Target, a Planctomycetota protein containing an RNA polymerase sigma factor 70 region 4 type 2 domain: MTMTDDSGLVDEALRSAERGDVSPLEKLLDGYRPRLRRMVQVRLDHRMQGRVDASDVVQEAYLEASAKLDDYLHDRPMAPLAWLRLIAMRKLAGLYRYHLGTQGRDAHREISLDHAVAPEVTSDVLAAQLLGPLTSPSMAAQRAEHVIRLQQALERIDVVDREVLFLRHFEELTNQETAQVLGITKAAAWTRHVRALKHLRRILAEMPGGIEGFQP

Starting binder, a 126-residue nanobody: DVQLVESGGGLVQAGGSLRVSCAASGRTSFISAMGWFRQAPGKEREFVAAINDVYGITYYADSVKGRFTISRDSAKNTVYLQMNSLKPEDTAVYYCAATWVQSTDALASEGGYKYWGQGTQVTVSS

Backbone model:
Amino acid sequence: MTMTDDSGLVDEALRSAERGDVSPLEKLLDGYRPRLRRMVQVRLDHRMQGRVDASDVVQEAYLEASAKLDDYLHDRPMAPLAWLRLIAMRKLAGLYRYHLGTQGRDAHREISLDHAVAPEVTSDVLAAQLLGPLTSPSMAAQRAEHVIRLQQALERIDVVDREVLFLRHFEELTNQETAQVLGITKAAAWTRHVRALKHLRRILAEMPGGIEGFQP
Amino acid sequence: DVQLVESGGGLVQAGGSLRVSCAASGRTSFISAMGWFRQAPGKEREFVAAINDVYGITYYADSVKGRFTISRDSAKNTVYLQMNSLKPEDTAVYYCAATWVQSTDALASEGGYKYWGQGTQVTVSS
């Protein structure tokens, strides 16, 4: 059974851990494994093919999380999924430095914000996620065209809006987890998400053939 | 719960190079990014450079681009700032900072950082 990201389940697992029983929290964390693998996989570009497997990165992240669980429970600065995300992404960044650059020896490698977001997230992957399943089988040809149009629209919005859409819809973070990742209030994260969707819809409405009734 | 200790400051001639480092200790598993700020006498503290582990990116203030390089040794929880082509205006106390925020754009602002070191003096003589 895959654990869902229900705030009630997270709260109960954390309360059990406060009482000394970490087993529910560990089970909750293990349920995040398929989502973490997807987060890692989308960020493995062609340069890492044959060098790094997403499942190995996820396994390494779980080993660190297990070793650091007491530290996490002491401070709890973020939700458990956001914490696992941080560990996994940090290990992935270290692997990029190891395979494509030398740690601490050549510090001329600069990775701009655009490279960190745009190259790691193809707009077609996010577009497919935002469209969801088709409501009618007769619209299968329209889905392919809609993915292309949504991909084009996503490339027109700024990186801040694209980031929040990716967090909420591809990574499926809750609003609270998104706020923690972004370092903003829950209200600001909500407002950003709503605004990003409105901007995306406006761009789609301006495009020939837009996407009728788009509501992710 | 997180302590940051800078080292490597000192006196250097204009045109020279210096490498400062910052070691993080304590509950470091939450650190998503580390950065450097500096404060010259009589001036406000300003951003120098940051490295974000979540996105694998670096940021630099315009005044140091091409001369300074930030890097991180994850095994040692240490961040480095290699400063080349130093100028007298680079004279300042350099502060290390760290955060658990995973934002892509919060790292150029003091407000994005939760932990601060005590600073290390860098002096560039003419």

The site was largely helical. The binder's CDR1 loop lay along target residues from Lys68 to Arg90, CDR2 reached target Met89, Ile111 and Glu163, and CDR3 met target Pro77, Arg85 and Val181 to Gly183. Numbering is sequential along each chain and follows no antibody scheme. Every structure and binding outcome was computed, and none was measured.

The first design was S32M/Y55Q/T58Y. Ser32 had grazed target Leu86, Tyr55 had hydrogen-bonded to target Glu163, and Thr58 had shared a backbone hydrogen bond with target Ile111. With these changes, predicted affinity fell below that of the starting binder. Met32 rested against target Leu86, but Gln55 found no lasting partner and Tyr58 only skimmed the target. The binder shifted, and the loss of CDR2 contacts probably outweighed the gains.

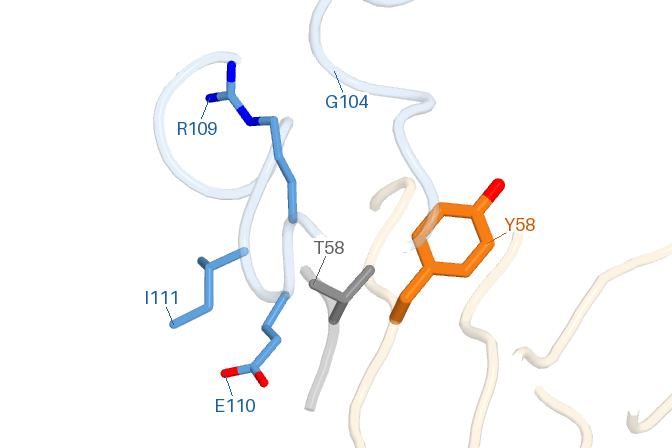
T58Y near target Arg109, Glu110 and Ile111, with the old side chain in gray, the new one in orange and target residues in blue. Dashes in these pictures mark polar contacts in a single prediction; the text goes by what most predictions agree on, which may be fewer bonds.

In I57K/Q102Y, Ile57 had lain against target Ile111. Gln102 had hydrogen-bonded to target Arg85 and the Ala82 backbone, touched target Leu86, and paired backbones with target Val181. The substitutions sharply reduced predicted affinity. No reliable binding mode emerged, perhaps because a bulky ring could not reproduce the glutamine's hydrogen bonds.

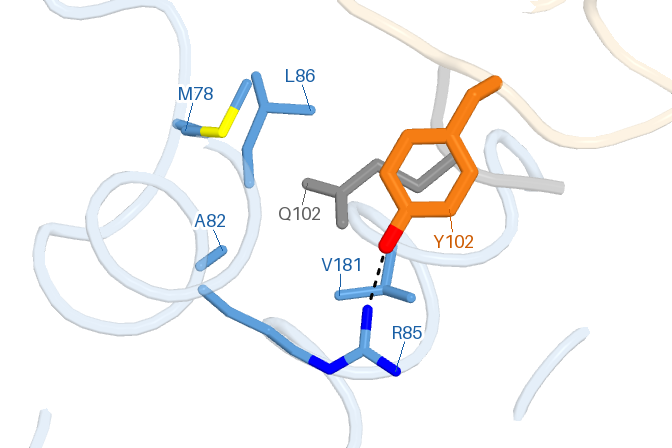
Q102Y with target Ala82, Arg85, Leu86 and Val181.

F30Y/I57L/Q102N altered the same two residues along with Phe30, which had sat against target Tyr72, Asp75, Pro77 and Trp83. It rendered the binder far less potent in the prediction, and its placement was uncertain. Asparagine keeps the amide but is one carbon shorter and may have fallen short of its partners, although the other changes could also have contributed.

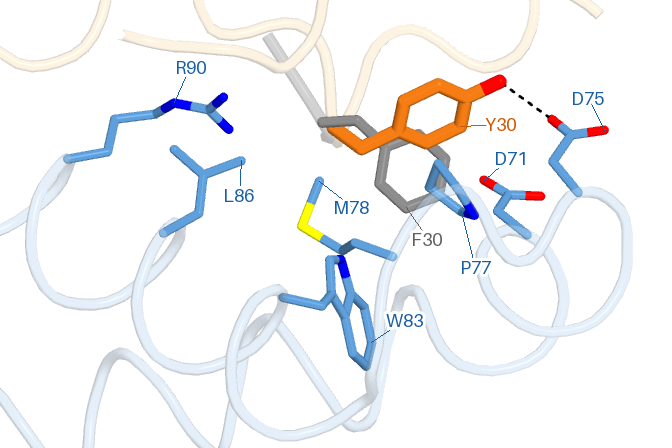
F30Y with target Asp75, Pro77, Met78 and Trp83.

Y55V/T58Y/S103D replaced the residues bonded to target Glu163 and Ile111, as well as Ser103, which had paired backbones with target Val181 and touched target Leu182. This variant's modelled binding was much weaker than that of the starting binder. No dependable complex was obtained. Valine lacks the tyrosine hydroxyl, and aspartate may have been unwelcome beside the nonpolar target residues.

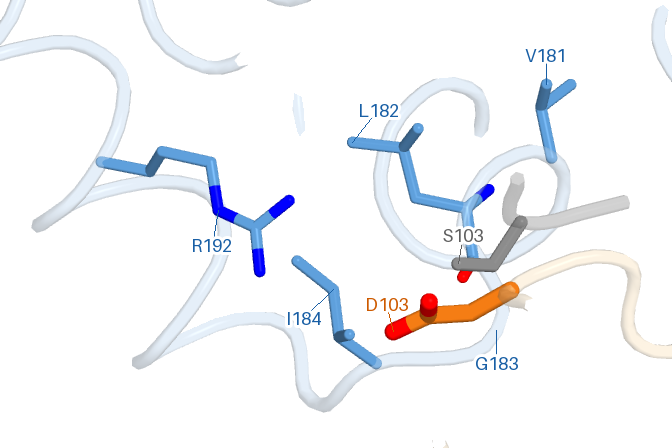
S103D with target Val181, Leu182, Gly183 and Arg192.

In I31V/I57S/W100E, the Ile31 backbone had bonded to target Arg90, Ile57 had touched target Ile111, and Trp100 had covered target Pro77 and Met78. The variant was predicted to bind better and became the best design so far. Val31 kept the backbone bond, and Tyr55 gained a hydrogen bond to target Arg85. Ser57 had no persistent contact and Glu100 made only a faint one. The contacts did not readily explain the gain, but both large hydrophobic side chains appeared dispensable.

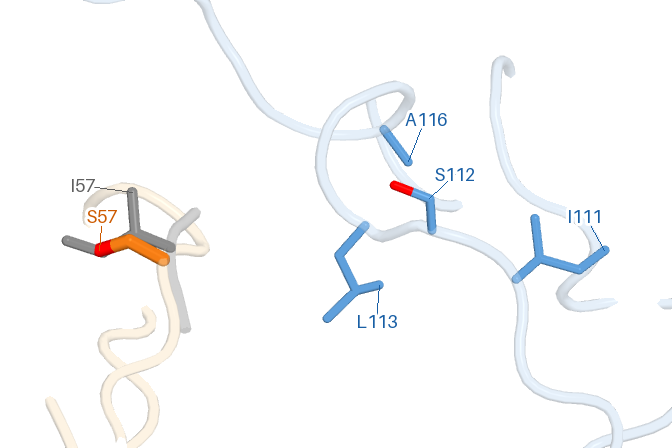
I57S with target Ile111, Ser112, Leu113 and Ala116.

R27Q/Y55L was made on this new background. Arg27 had formed salt bridges with target Asp71 and Asp75 and a hydrogen bond with target His74, while Tyr55 had bonded to target Arg85. With the pair of changes, expected affinity dropped steeply. The binder could not be placed with confidence, plausibly because it had lost both a charge suited to the acidic patch and a hydrogen-bonding hydroxyl.

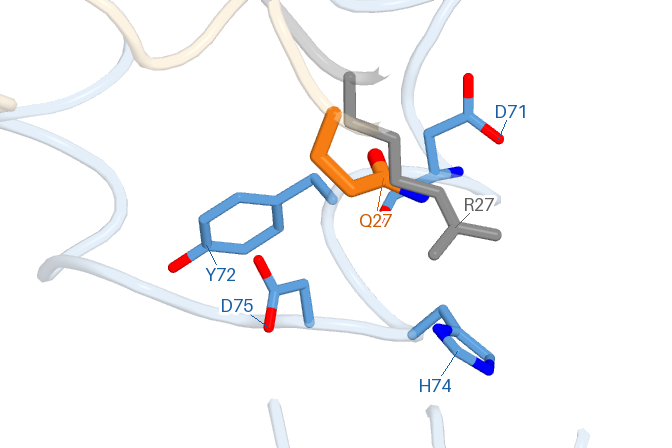
R27Q with target Asp71, His74 and Asp75.

F30R/V54I/D105G changed Phe30, still beside target Pro77 and Trp83, Val54, which touched target Met89, and Asp105, which lay near the like charge of target Glu163. The substitutions greatly reduced computed affinity and left no credible pose. Any relief of charge repulsion was insufficient, and arginine may have suited the largely nonpolar surroundings of position 30 poorly.

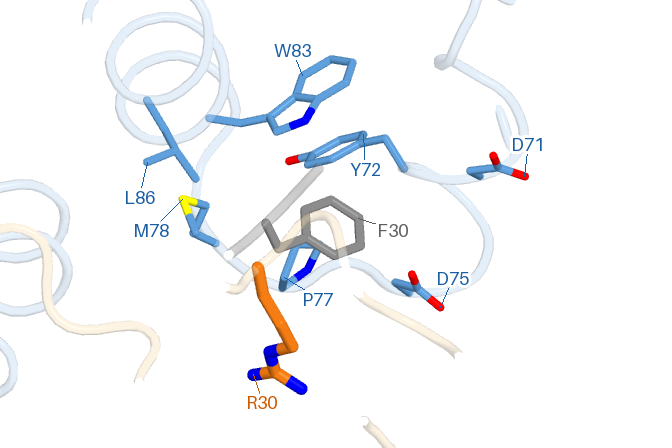
F30R with target Tyr72, Asp75, Pro77 and Trp83.

F30L/Q102D replaced the ring beside target Trp83 and the amide bonded to target Ala82 and Arg85. It left the binder far less potent in the model than the best design so far. No trustworthy pose was found. Aspartate could in principle pair with arginine, but it is shorter than glutamine and cannot donate a hydrogen bond to a backbone carbonyl.

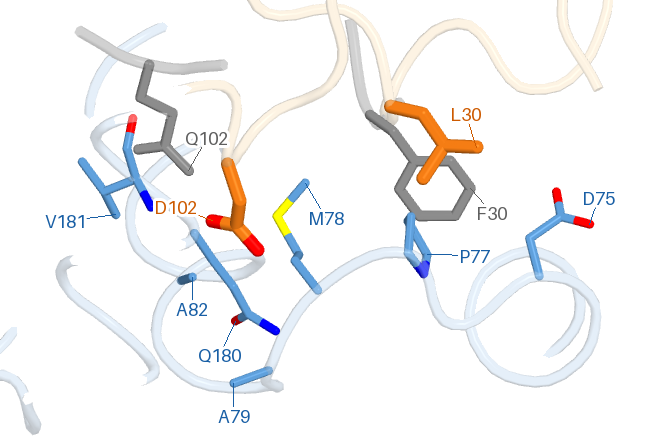
F30L/Q102D laid onto the earlier design's pose, with target Pro77, Met78, Ala82 and Val181.

In V31I/S57I/V101T, the Val31 backbone had bonded to target Arg90, Ser57 had been free of lasting contacts, and Val101 had rested on target Leu182 and Gly183. Predicted binding was much weaker than that of the best design so far. All three new residues only brushed the target, and Arg27 lost its salt bridge to target Asp71. Since the starting binder had carried both isoleucines, suspicion fell on Thr101, which put a hydroxyl in place of a methyl group at a nonpolar contact.

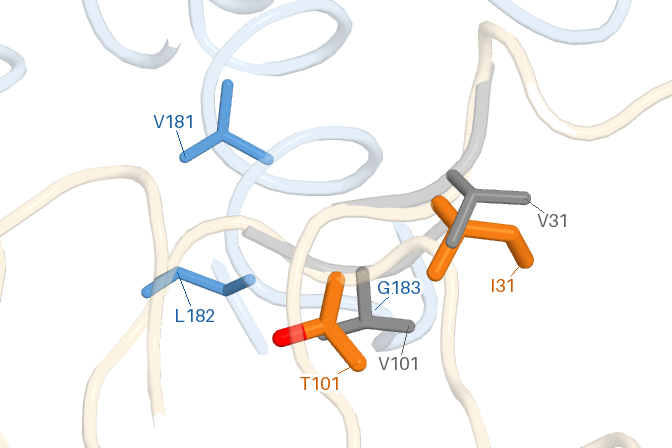
V101T/V31I, with target Val181, Leu182 and Gly183.

V31I/T99S/V101T repeated the changes facing target Arg90 and Leu182 and added one at Thr99, which had no regular target partner. The variant was predicted to bind worse and was dropped. Ser99 stayed clear of the target, Ile31 and Thr101 again made only marginal contact, and Asp53 came away from target Arg90. The result was consistent with a preference for valine at 101, but did not isolate it.

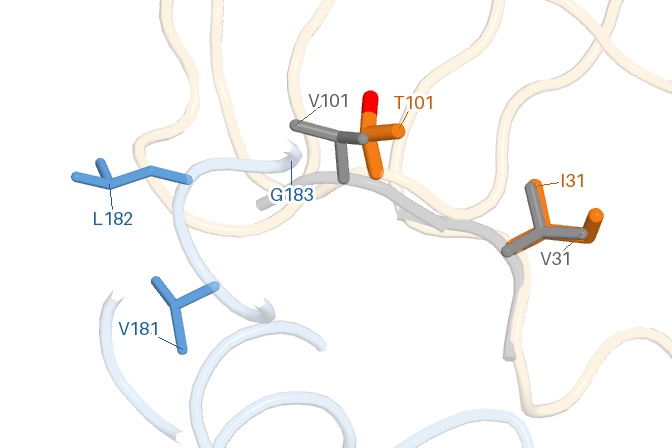
V101T/V31I, with target residues Val181 to Gly183.

V31L/S32N/D105S altered Val31, bonded through its backbone to target Arg90, Ser32, at the edge of target Leu86, and Asp105, near target Glu163. With these changes, modelled affinity decreased markedly. No convincing complex formed, so the cause was unclear, though the larger side chains at 31 and 32 may have crowded CDR1 against the target helix.

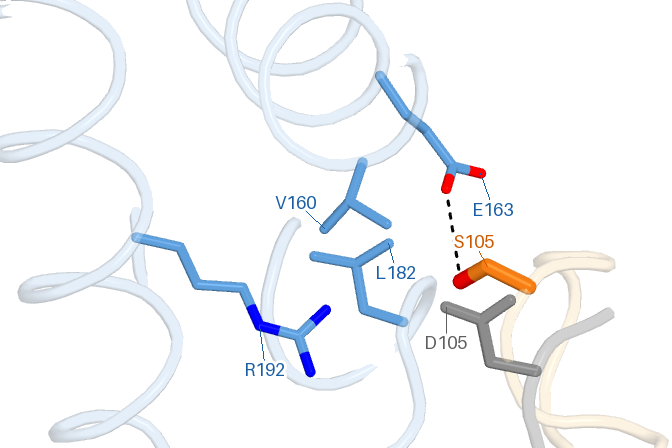
D105S with target Val160, Glu163, Leu182 and Arg192.

In F30I/E100W/V101Q, Phe30 had contacted target Pro77 and Trp83, Glu100 had grazed target Pro77 and Met78, and Val101 had met target Leu182. The substitutions severely reduced predicted affinity, and the binding mode was unresolved. Trp100 had been compatible with the starting pose, so the branched Ile30 or polar Gln101 seemed the likelier cause.

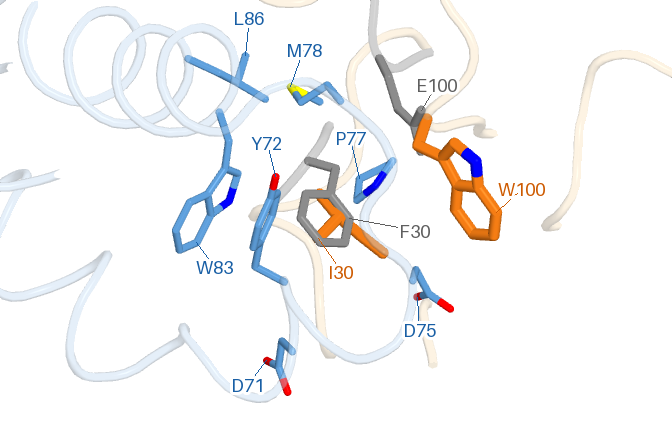
F30I/E100W with target Tyr72, Pro77, Met78 and Trp83.

V54W/T58F/V101Y put aromatic rings in place of Val54, against target Met89, Thr58, by then without a stable contact, and Val101, against target Leu182 and Gly183. It rendered the binder much less potent by computation. No reliable placement resulted, possibly because the spaces occupied by the valines could not accommodate such large groups.

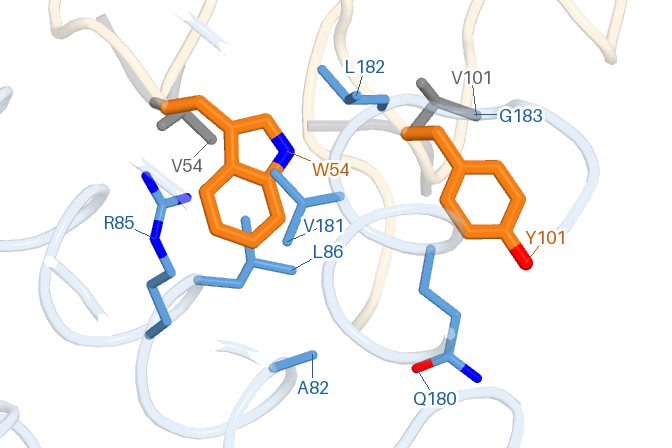
V54W/V101Y with target Arg85, Leu86, Leu182 and Gly183.

R27N/T28Q/Q102E changed Arg27, paired with target Asp71 and Asp75, Thr28, whose backbone bonded to target Arg90, and Gln102, bonded to target Ala82, Arg85 and Val181. Its predicted binding was weaker than that of the best design so far. In a shifted pose, Gln28 kept the backbone bond, while Glu102 formed a salt bridge with target Arg85 and held on to target Val181. This apparently did not offset losing the Arg27 salt bridges, the bond to target Ala82 and the Ser103 backbone pairing.

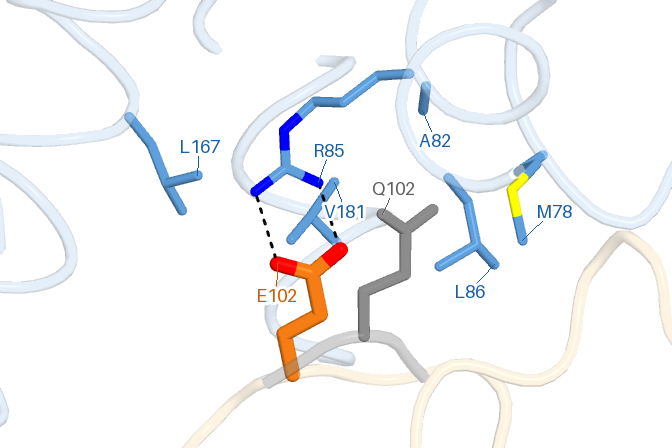
Q102E with target Ala82, Arg85, Leu86 and Val181.

In S103G/T104I, Ser103 had bonded to target Glu163 and Val181 and touched target Leu182, whereas Thr104 had made no sustained contact. The variant was predicted to bind better and was kept as the best design so far. Gly103 touched the target only lightly, but Ile104 settled against target Ala116, Val159 and Glu163 and bonded to the glutamate through its backbone. Tyr55 also regained target Glu163, although Arg27 lost target Asp71. The added nonpolar contact probably helped, with glycine perhaps letting the loop adjust.

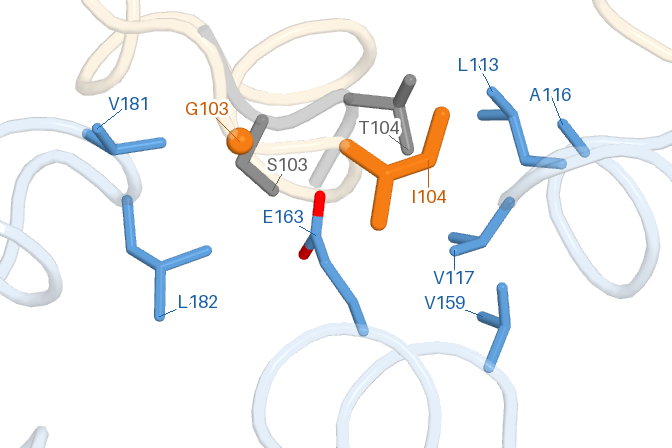
T104I/S103G with target Ala116, Val159, Glu163 and Val181.

F30P/S32A/A33G was built on that design. Phe30 had touched target Tyr72, Pro77, Met78 and Trp83, Ser32 had skimmed target Leu86, and Ala33 had no lasting target contact. With these changes, predicted affinity increased, and all three were retained. The pose shifted: Pro30 lay against target Pro77, Ala32 met target Leu86, and Ser29 gained a hydrogen bond to target Trp83. Gly33 remained off the target. The smaller residues may have let CDR1 seat differently, which would explain why proline was accepted where the other replacements for Phe30 had accompanied losses.

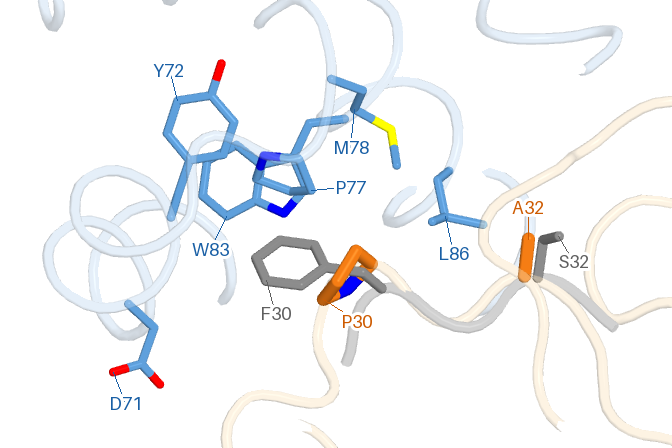
F30P/S32A with target Pro77, Met78, Trp83 and Leu86.

This design, carrying F30P/I31V/S32A/A33G/I57S/W100E/S103G/T104I, was the best overall. Its interface was modelled with confidence, and its predicted binding was far better than that of the starting binder.

Final binder: DVQLVESGGGLVQAGGSLRVSCAASGRTSPVAGMGWFRQAPGKEREFVAAINDVYGSTYYADSVKGRFTISRDSAKNTVYLQMNSLKPEDTAVYYCAATEVQGIDALASEGGYKYWGQGTQVTVSS

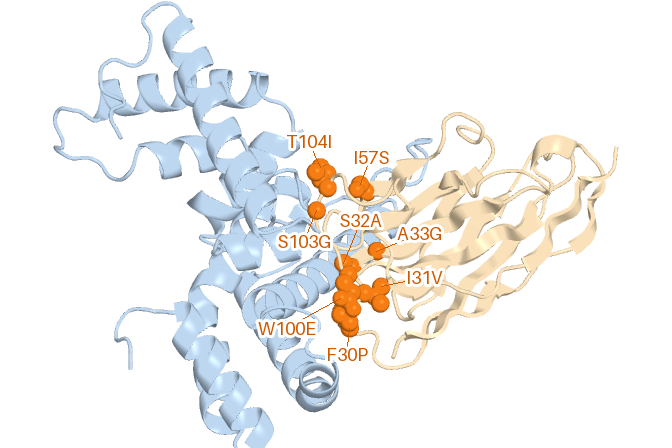
The whole final complex, with the target in pale blue, the binder in pale orange and the side chains that differ from the start as orange spheres.

Because every design combined changes, the preferences at single positions remained inferences. In CDR1, the predictions favored a positive Arg27 beside target His74 and Asp75, and backbone hydrogen bonds from residues 28, 29 and 31 to target Arg90. They also favored compact side chains: Ser29 at target Trp83, Pro30 at target Pro77, valine at 31 and Ala32 at target Leu86. In CDR2, they favored a small nonpolar Val54 at target Met89 and the ring and hydroxyl of Tyr55 at target Val117 and Glu163.

In CDR3, the predictions favored a small nonpolar Val101 against target Leu182 and Gly183, and the full-length neutral amide of Gln102 between target Ala82 and Arg85. The backbones of Gln102 and Gly103 paired with target Val181, followed by a hydrophobic Ile104 beside target Glu163 and by Asp105 against target Val160. Large hydrophobic residues were not needed at 57 or 100. The predictions argued against removing the charge at 27, replacing Tyr55 or Gln102, adding bulk at 31, 32 or 54, and placing a polar or aromatic side chain at 101.